Student: The target is a TetR-family transcriptional regulator from Patulibacter: MMEARARNPRGEGDRLRTTLLDVATELLAEVHDVDQLSVRAVTSAAGVSPTALYLHFADKDELVTAIKLRCFAALKERLDAAMAERDGDPLSALRAAGHAYLAFAREQPGWYAAIFHTNFRKDVDPGEYRLGGDGMETFAVLVTAVASCLGRPEDEDAFAIATILWTALHGRASVTRAMPGFPFPDERSWIERLVSGMVDAGAAAGDRTAGSPAD

The starting minibinder is: MSLLDVKGFSAAVRAAEDMTVRELIREYKRARRAARGNPAAARNAWYALQILYMSIDFNPGEPSERARRSRRRSREYESADEMRDWIERKVR

A model of the two together, with the target as the first chain:
């Protein structure tokens, strides 16, 4: 087959970058620590030289940054898909997002760990970094879901409740991995208690701030 | 889109996607100046501030093309705490 490749040379550099990221992300599924992911392992699996990788990523930190974005995007896709099945029922959608979160952490522990990998920007004026990225959009999914359950704007309260839900989900994911014998309640019951408790408390606070003379 | 026109945190995140950190600091200050007596502007300033702090750990965004050409010495900005302190000074 001579050449679909020949008919598409214009995107060749971008395709290599995408291939390197795809390969690195797949290798990360086998390695739980992105710091143990070697440039040589990635380039060998992609069939290119380390020099070719460095044409697209200034250093390993830049590669790790791109991998982190891919893992956030994968989590966001899982949350969105789970919630879409519950369209019109915000509470059910938020519970489904909780289940999808825990499933992602369980099924893709390397990708989940990469989301929490801290790497610091170097050698660039901090004001010149761009703000894009799926990490913030992924968290924003939870803020939107909480606001929908409360019937309120995406305000400070919705944000605060989303942080509580996120850290509780992260806590269960982390404890389960570190202490596999810990006797958590079954996932459905645990999520129902978590979500209902936070949504009920948020609704009560909203009623008090609405200036109702009754409490 | 402008941060003064957004409704909600998720809309603010999308509006900021194509900005640099410096551009978002400017938008934050615009919203803060408009915030007196204007709850929407106050809320939008608050969103911008959260996005600025989240950008330290959530946003591994690419440097602008201009920034790539004008690389700075690394020691001044070697930790998340230094970036946080920088943001706090700039938003005063």
């Amino acid at each position: 087959m001579m050449e679909a490749r020949a008919r598409n040379p214009r995107g060749e550099g971008d395709r290599l970058r995408t291939t390197l990221l795809d390969v690195a992300t797949e290798l990360l599924a086998e390695v739980h620590d992105v710091d143990q992911l070697s440039v040589r392992a990635v380039t060998s699996a992609a069939g290119v030289s380390p020099t070719a990788l460095y044409l697209h990523f200034a250093d390993k930190d830049e590669l790790v940054t791109a991998i982190k974005l891919r893992c956030f995007a994968a989590l966001k896709e899982r949350l969105d898909a789970a919630m879409a099945e519950r369209d019109g029922d915000p509470l059910s959608a938020l519970r489904a997002a909780g289940h999808a979160y825990l499933a992602f952490a369980r099924e893709q522990p390397g990708w989940y760990a990469a989301i929490f990998h801290t790497n610091f920007r170097k050698d660039v004026d901090p004001g010149e970094y761009r703000l894009g990225g799926d990490g913030m959009e992924t968290f924003a999914v939870l803020v939107t879901a909480v606001a929908s359950c409360l019937g309120r704007p995406e305000d400070e309260d919705a944000f605060a409740i989303a942080t509580i839900l996120w850290t509780a989900l992260h806590g269960r994911a982390s404890v389960t991995r570190a202490m596999p014998g810990f006797p958590f309640p079954d996932e459905r019951s645990w999520i129902e208690r978590l979500v209902s408790g936070m949504v009920d408390a948020g609704a009560a606070a909203g009623d008090r701030t609405a200036g109702s003379p009754a409490d | 889109m402008s941060l003064l026109d957004v409704k909600g945190f998720s809309a603010a995140v999308r509006a900021a996607e194509d900005m640099t950190v410096r551009e978002l600091i400017r938008e934050y200050k615009r919203a803060r100046r408009a915030a007196r007596g204007n709850p929407a502007a106050a809320r939008n300033a608050w969103y911008a501030l959260q996005i600025l702090y989240m950008s330290i750990d959530f946003n591994p965004g690419e440097p602008s093309e201009r920034a790539r050409r004008s690389r700075r010495r690394s020691r001044e900005y070697e930790s998340a705490d230094e970036m946080r302190d920088w943001i706090e000074r700039k938003v005063r």

Tutor: All structures and outcomes here are computed predictions, not measurements, and real binding may differ.

Student: What does Tyr47→Leu + Glu62→Arg + Pro63→Leu + Ala67→Asp do to the binder?

Tutor: Predicted affinity falls. Binder Glu62, in a loop, forms a salt bridge with target Arg17, which a positive arginine cannot keep. Leu47 also loses tyrosine's hydrogen bond to the target's Glu154 backbone. Leu63 and Asp67 add contacts, apparently without compensating.

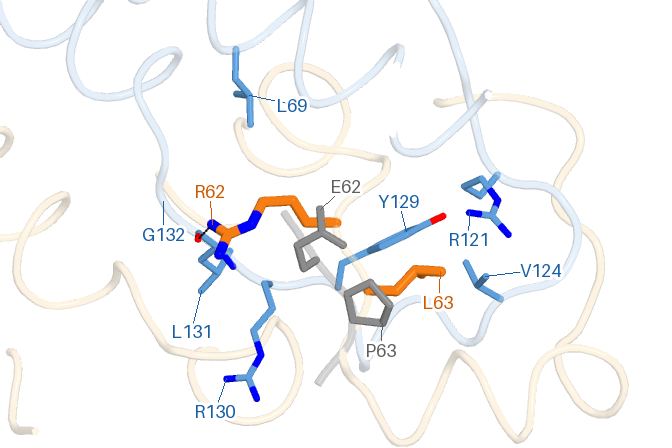
Glu62→Arg and Pro63→Leu near target Val124, Tyr129 and Arg130, with old side chains gray, new ones orange and target residues blue. Throughout, dashed lines are the polar contacts of just the one model drawn; the description keeps to bonds found in a majority of the models.

Student: What about Pro60→Gly + Arg71→Ser + Arg72→Lys?

Tutor: The modelled interaction stays about the same, so the starting design is kept. These loop positions at most brush the target before and after, which probably explains their tolerance.

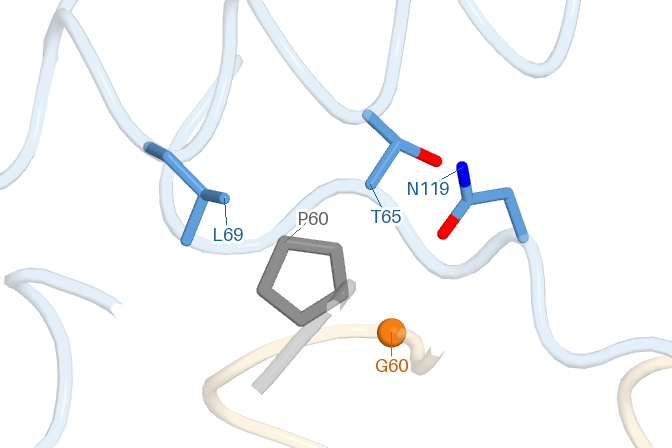
Pro60→Gly near target Thr65, Leu69 and Asn119.

Student: And Phe9→Ile + Phe58→Tyr + Pro60→Lys?

Tutor: Predicted affinity drops sharply. Phe58, on the binder's third helix, nestles among target Phe72, Gly135, Met136, Phe139 and Trp166. Tyrosine loses Gly135, Phe139 and Trp166, perhaps because its hydroxyl suits this greasy pocket poorly. Ile9 also loses target Ala140 and Phe159, while Lys60 reaches target Phe120 and Tyr129. The blame may be shared.

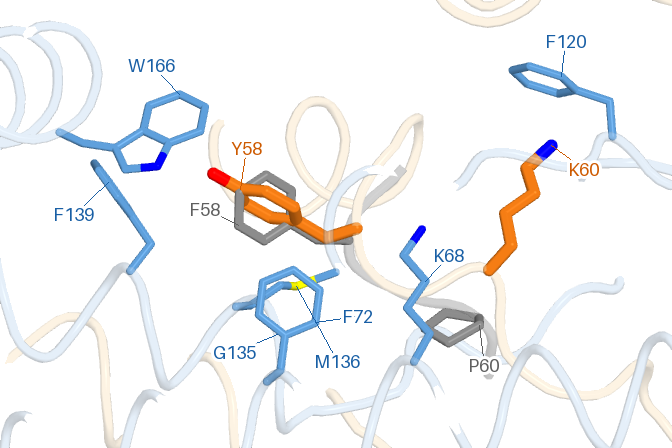
Phe58→Tyr and Pro60→Lys amid target Phe72, Phe120, Phe139 and Trp166.

Student: How does Phe9→Ile + Tyr47→Met + Arg66→Glu fare?

Tutor: The modelled interaction gets weaker. On the binder's first helix, Ile9 again misses target Ala140, which phenylalanine reaches. Met47 has no lasting contact, and reversing the charge at 66 removes a salt bridge with target Glu128.

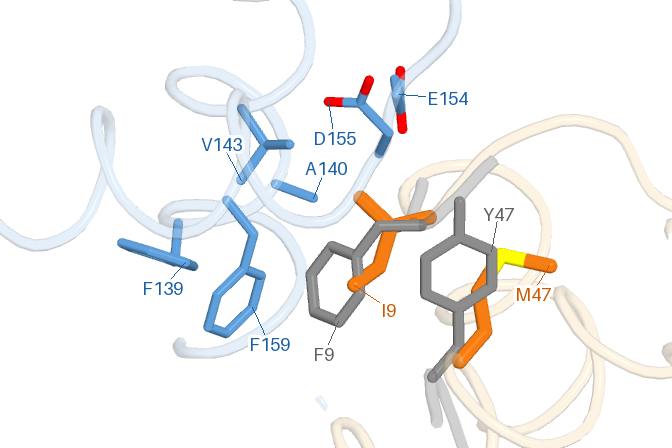
Phe9→Ile and Tyr47→Met near target Ala140, Glu154 and Phe159.

Student: What happens with Glu17→Arg + Arg71→Ala + Arg72→Lys?

Tutor: Predicted affinity hardly moves. Binder Glu17 sits near the like-charged target Glu137, and arginine forms salt bridges with both that residue and target Asp134. Positions 71 and 72 remain marginal. The better charge match brings no clear gain, possibly because water competes for such pairs.

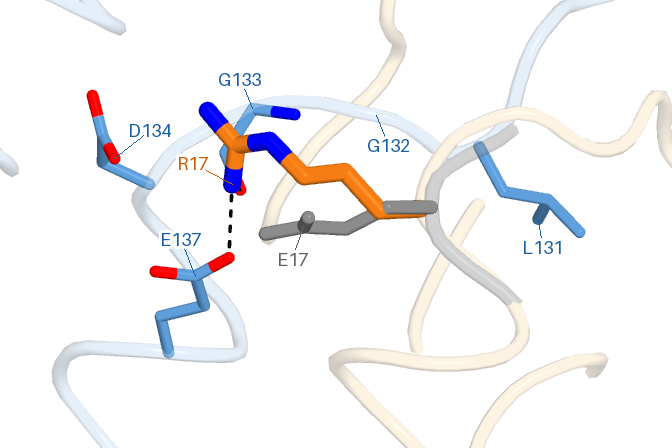
Glu17→Arg beside target Asp134 and Glu137.

Student: Then Glu17→Asp + Val21→Asp + Phe58→Met + Ser79→Asp?

Tutor: This variant has a weaker modelled interaction. Met58 is hydrophobic but no longer reaches target Phe139 or Trp166. Asp21 puts a charge where valine, on the second helix, lies against target Tyr129 and Leu131, and those nonpolar contacts go. Either could matter; the contacts at 17 and 79 change less.

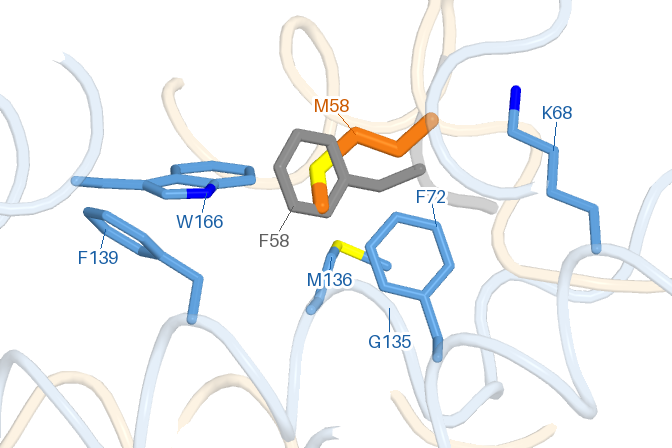
Phe58→Met among target Phe72, Met136, Phe139 and Trp166.

Student: What comes of Gly8→Ser + Phe9→Leu + Met19→Ser + Glu78→Pro?

Tutor: Predicted affinity declines. Leu9 keeps target Ala140 and Phe159 but loses Val143, and neighbouring binder Ser10 loses its hydrogen bonds to target Glu154. The smaller side chain may seat this helix differently. Ser19 retains its backbone bond to target Leu131, and positions 8 and 78 have little contact either way.

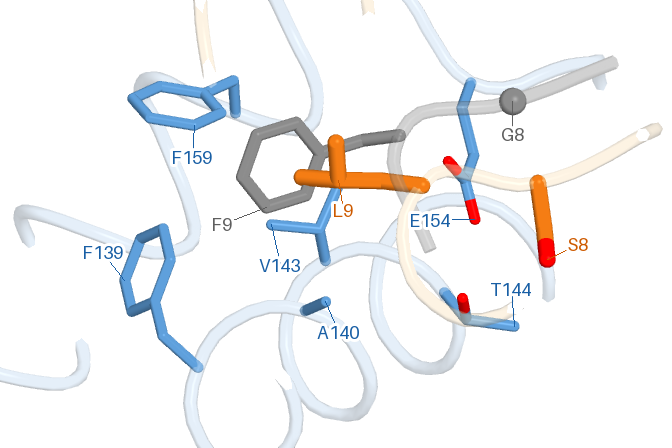
Phe9→Leu and Gly8→Ser near target Ala140, Val143 and Glu154.

Student: And Asn59→Phe + Arg71→Tyr + Glu78→Phe?

Tutor: The modelled interaction gets much weaker, and the binder shifts. Phe59 meets target Arg121 and Tyr129, and Phe78 meets target Pro126, both replacing faint contacts; Tyr71 finds no partner. Meanwhile binder Phe58 loses target Met136, and binder Glu62 loses its salt bridge. The new rings may gain their contacts by displacing the existing fit.

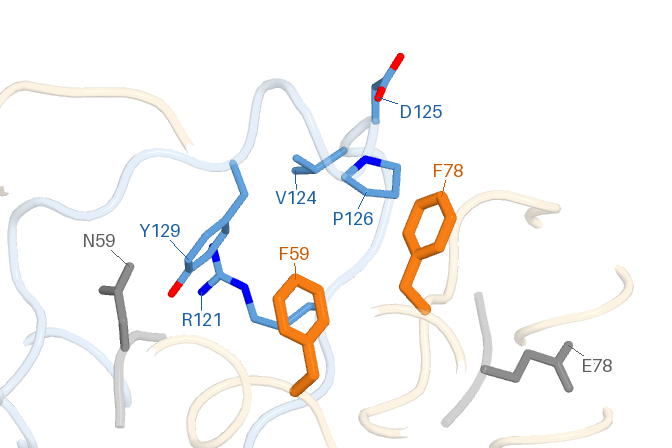
Asn59→Phe and Glu78→Phe near target Arg121, Pro126 and Tyr129, with the old binder laid onto the new pose.

Student: What about Gln50→Leu + Asp57→Glu + Arg71→Lys + Arg72→Met?

Tutor: Predicted affinity falls steeply. Leu50 rests against target Phe159 as glutamine does, and the other positions hardly engage the target. Binder Tyr77 loses target Phe120, but the contacts do not explain so large a fall.

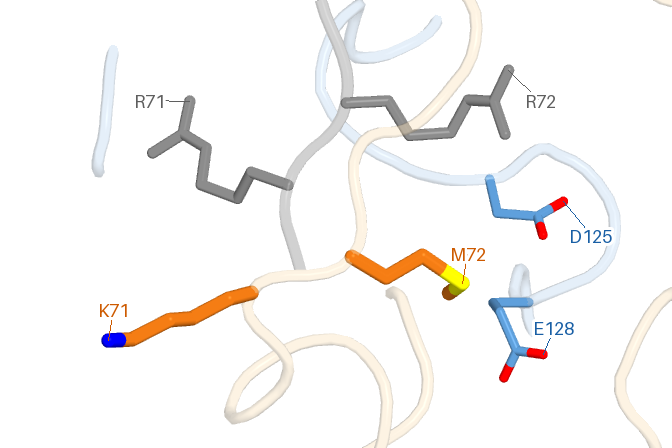
Arg72→Met and Arg71→Lys with target Asp125 and Glu128, the old binder laid onto the new pose.

Student: How about Ser10→Thr + Phe58→Ala + Arg71→Ser + Arg72→Gly?

Tutor: The modelled interaction weakens. Alanine is too small to fill Phe58's aromatic pocket and touches only target Asp134, the likeliest cause. Thr10 also trades a side-chain hydrogen bond with target Glu154 for one with Thr144, while 71 and 72 make no lasting contact.

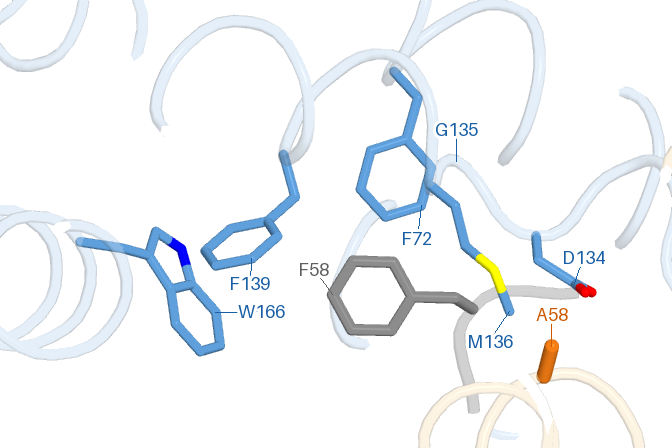
Phe58→Ala with target Phe72, Asp134, Phe139 and Trp166.

Student: What does Phe9→Lys + Val13→Ser + Arg72→Ile do?

Tutor: Predicted affinity plunges, and the binder has no reliable placement, so new contacts cannot be read. Phe9 normally covers target Ala140, Val143 and Phe159, while Val13 lies against target Met136 and Glu137. Making both polar plausibly strips the first helix of its hydrophobic grip.

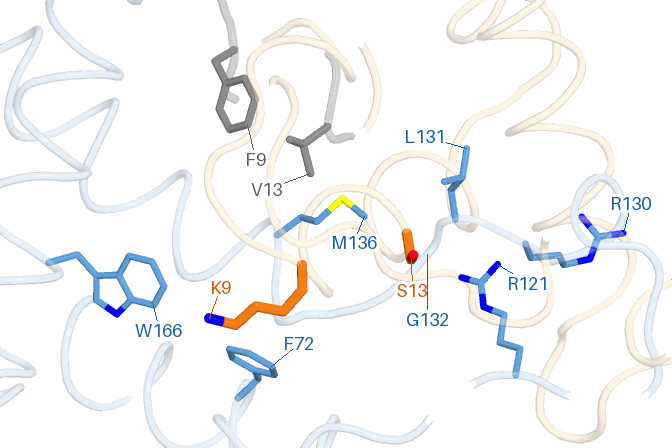
Phe9→Lys and Val13→Ser with target Leu131, Met136 and Trp166, the variant laid onto the earlier design's pose.

Student: And Ala16→Leu + Asp18→Asn + Ser55→Ala?

Tutor: Here the modelled interaction gets weaker. Asn18 adds a backbone bond to target Leu131, which positions 16 and 55 still only graze. However, binder Val21 loses Leu131, and binder Glu17 loses its bond to target Gly132. With gains and losses mixed, the cause is unclear.

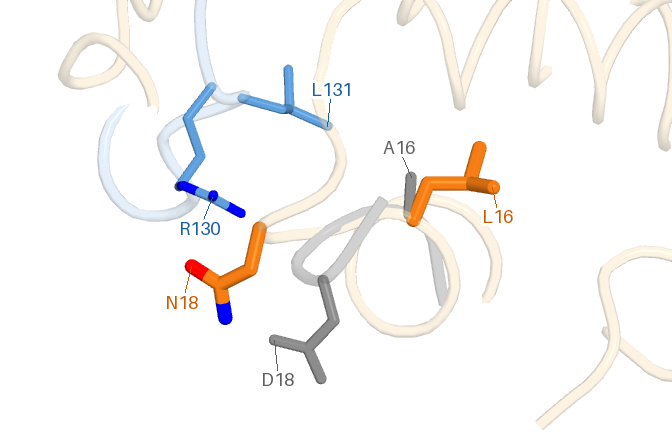
Asp18→Asn and Ala16→Leu beside target Arg130 and Leu131.

Student: What about Val13→Ala + Pro60→Val + Arg68→Met?

Tutor: Predicted affinity goes down. The shorter Ala13 keeps target Met136 but loses Glu137, and uncharged Met68 gives up arginine's salt bridge with target Glu62. Val60 gains contact with target Met136, seemingly too little to offset the changes. The starting design remains the best design so far.

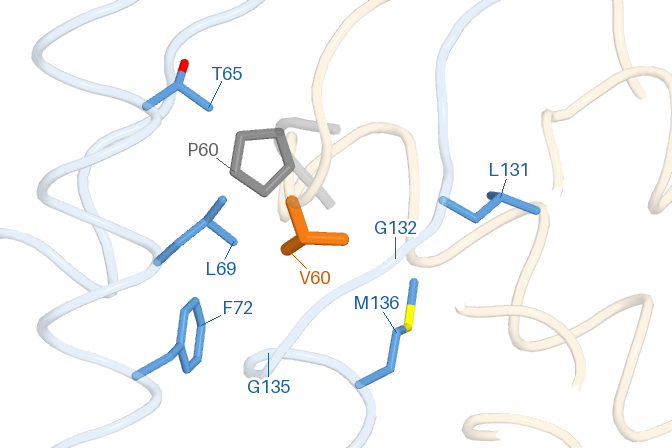
Pro60→Val near target Thr65, Leu69 and Met136.

Student: How does Tyr47→Phe + Asp57→Tyr + Pro60→Gly + Glu78→Ile turn out?

Tutor: The modelled interaction gets stronger, making this the best design so far, and all four mutations carry forward. Where glutamate only skims target Phe120, Ile78 lies against it and Lys122 and bonds to the Phe120 backbone. Binder Glu76 adds a backbone bond to target Lys122, so this loop pairing may drive the gain. Tyr57 makes a backbone hydrogen bond with target Lys68, and Phe47 trades its hydrogen bond for contact with target Asp155. Gly60 still makes little contact.

The salt bridges from binder Glu62 and Arg68 disappear, so neither they nor the Tyr47 hydroxyl seem essential, despite the earlier losses.

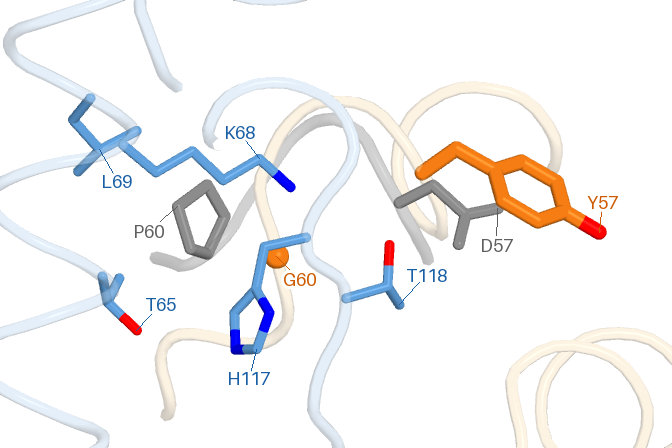
Pro60→Gly and Asp57→Tyr near target Thr65, Lys68 and Leu69.

Student: On that design, what does Thr20→Glu + Pro63→Ala + Ser64→Tyr do?

Tutor: It lowers predicted affinity. Thr20 hydrogen-bonds to the target's Gly127 backbone, and Ser64 bonds to target Glu128 through both backbone and side chain. The replacements lose these bonds, with Tyr64 meeting target Glu62 and Arg121 instead, and Ala63 loses target Val124. Small hydroxyl side chains seem to suit this loop.

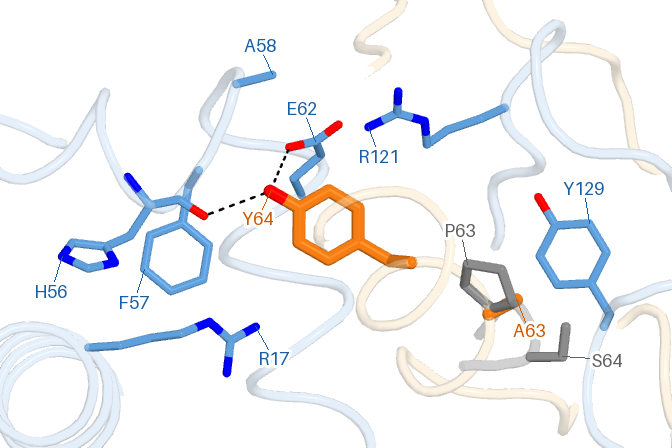
Ser64→Tyr and Pro63→Ala near target Glu62, Arg121 and Tyr129, with the old binder laid onto the new pose.

Student: And Val13→Asp + Arg22→Trp + Arg43→Thr?

Tutor: The modelled interaction is weaker than in the best design so far. Arg22 forms salt bridges with target Asp125 and Glu128; tryptophan keeps a hydrogen bond to Asp125 but cannot pair charges. Asp13 brings a negative charge near target Glu137 and loses valine's snug fit. Both are plausible causes, whereas Thr43 loses only a faint contact.

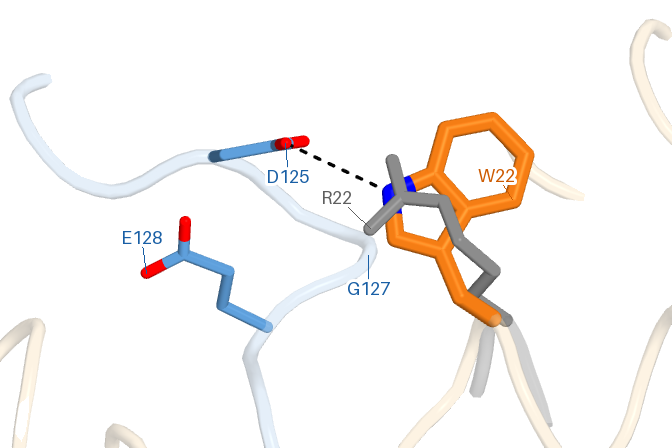
Arg22→Trp beside target Asp125, Gly127 and Glu128.

Student: What happens with Val21→Ile + Tyr77→Lys + Trp86→Tyr?

Tutor: Predicted affinity rises, and this becomes the best design so far. Tyr77 hydrogen-bonds to target Asp61 and leans against the target's Asn119 to Arg121 stretch. Lysine instead forms a salt bridge with target Asp59 and a hydrogen bond with Asn119, despite the positive Arg121 nearby. Binder Gly60 also gains a backbone bond to that asparagine. Ile21 and Tyr86 keep their predecessors' partners, so Lys77 is a plausible contributor, though its effect is not isolated.

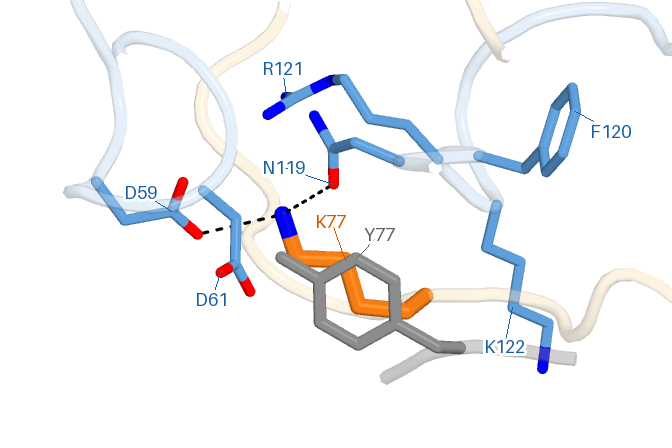
Tyr77→Lys among target Asp59, Asp61, Asn119 and Arg121.

Student: Which design is best overall?

Tutor: That one, with much higher predicted affinity than the start and a confidently modelled interface. It carries Val21→Ile + Tyr47→Phe + Asp57→Tyr + Pro60→Gly + Tyr77→Lys + Glu78→Ile + Trp86→Tyr.

Its sequence is: MSLLDVKGFSAAVRAAEDMTIRELIREYKRARRAARGNPAAARNAWFALQILYMSIYFNGGEPSERARRSRRRSREKISADEMRDYIERKVR

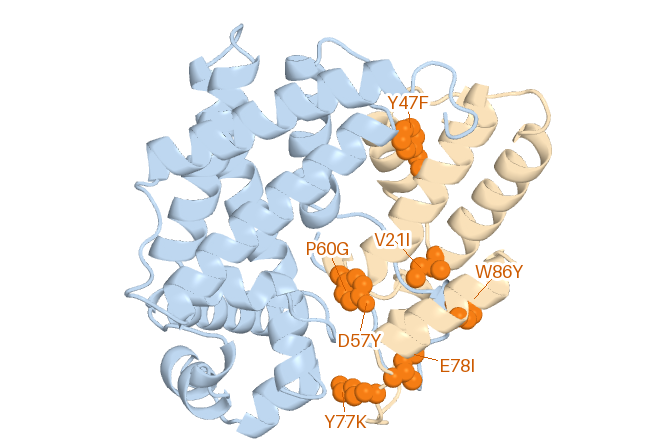
The whole final complex, with the target pale blue, the binder pale orange and side chains that differ from the start as orange spheres.

Student: So what does this target want from a binder?

Tutor: The predictions favor a hydrophobic core against the target's helices. Binder Phe58 fills the pocket around target Phe72, Phe139 and Trp166, and binder Phe9 covers target Ala140, Val143 and Phe159, supported by the binder's Val13, Trp46, Ile51 and Met54. Every variant replacing Phe9, Val13 or Phe58 has lower predicted affinity, though always alongside other mutations.

They also favor following the target's long loop from Asn119 to Gly132 with backbone hydrogen bonds. On the binder, that goes with branched nonpolar side chains at 21 and 78, small hydroxyl ones at 20 and 64, arginine at 22 facing target Asp125 and Glu128, and lysine at 77 facing target Asp59.

They argue against shrinking the hydrophobic anchors or making them polar, and against crowding the loop with bulky rings at binder positions 59 and 64. Extra salt bridges from binder position 17 bring no clear predicted benefit, so a new contact appears to be worth less than preserving the overall fit.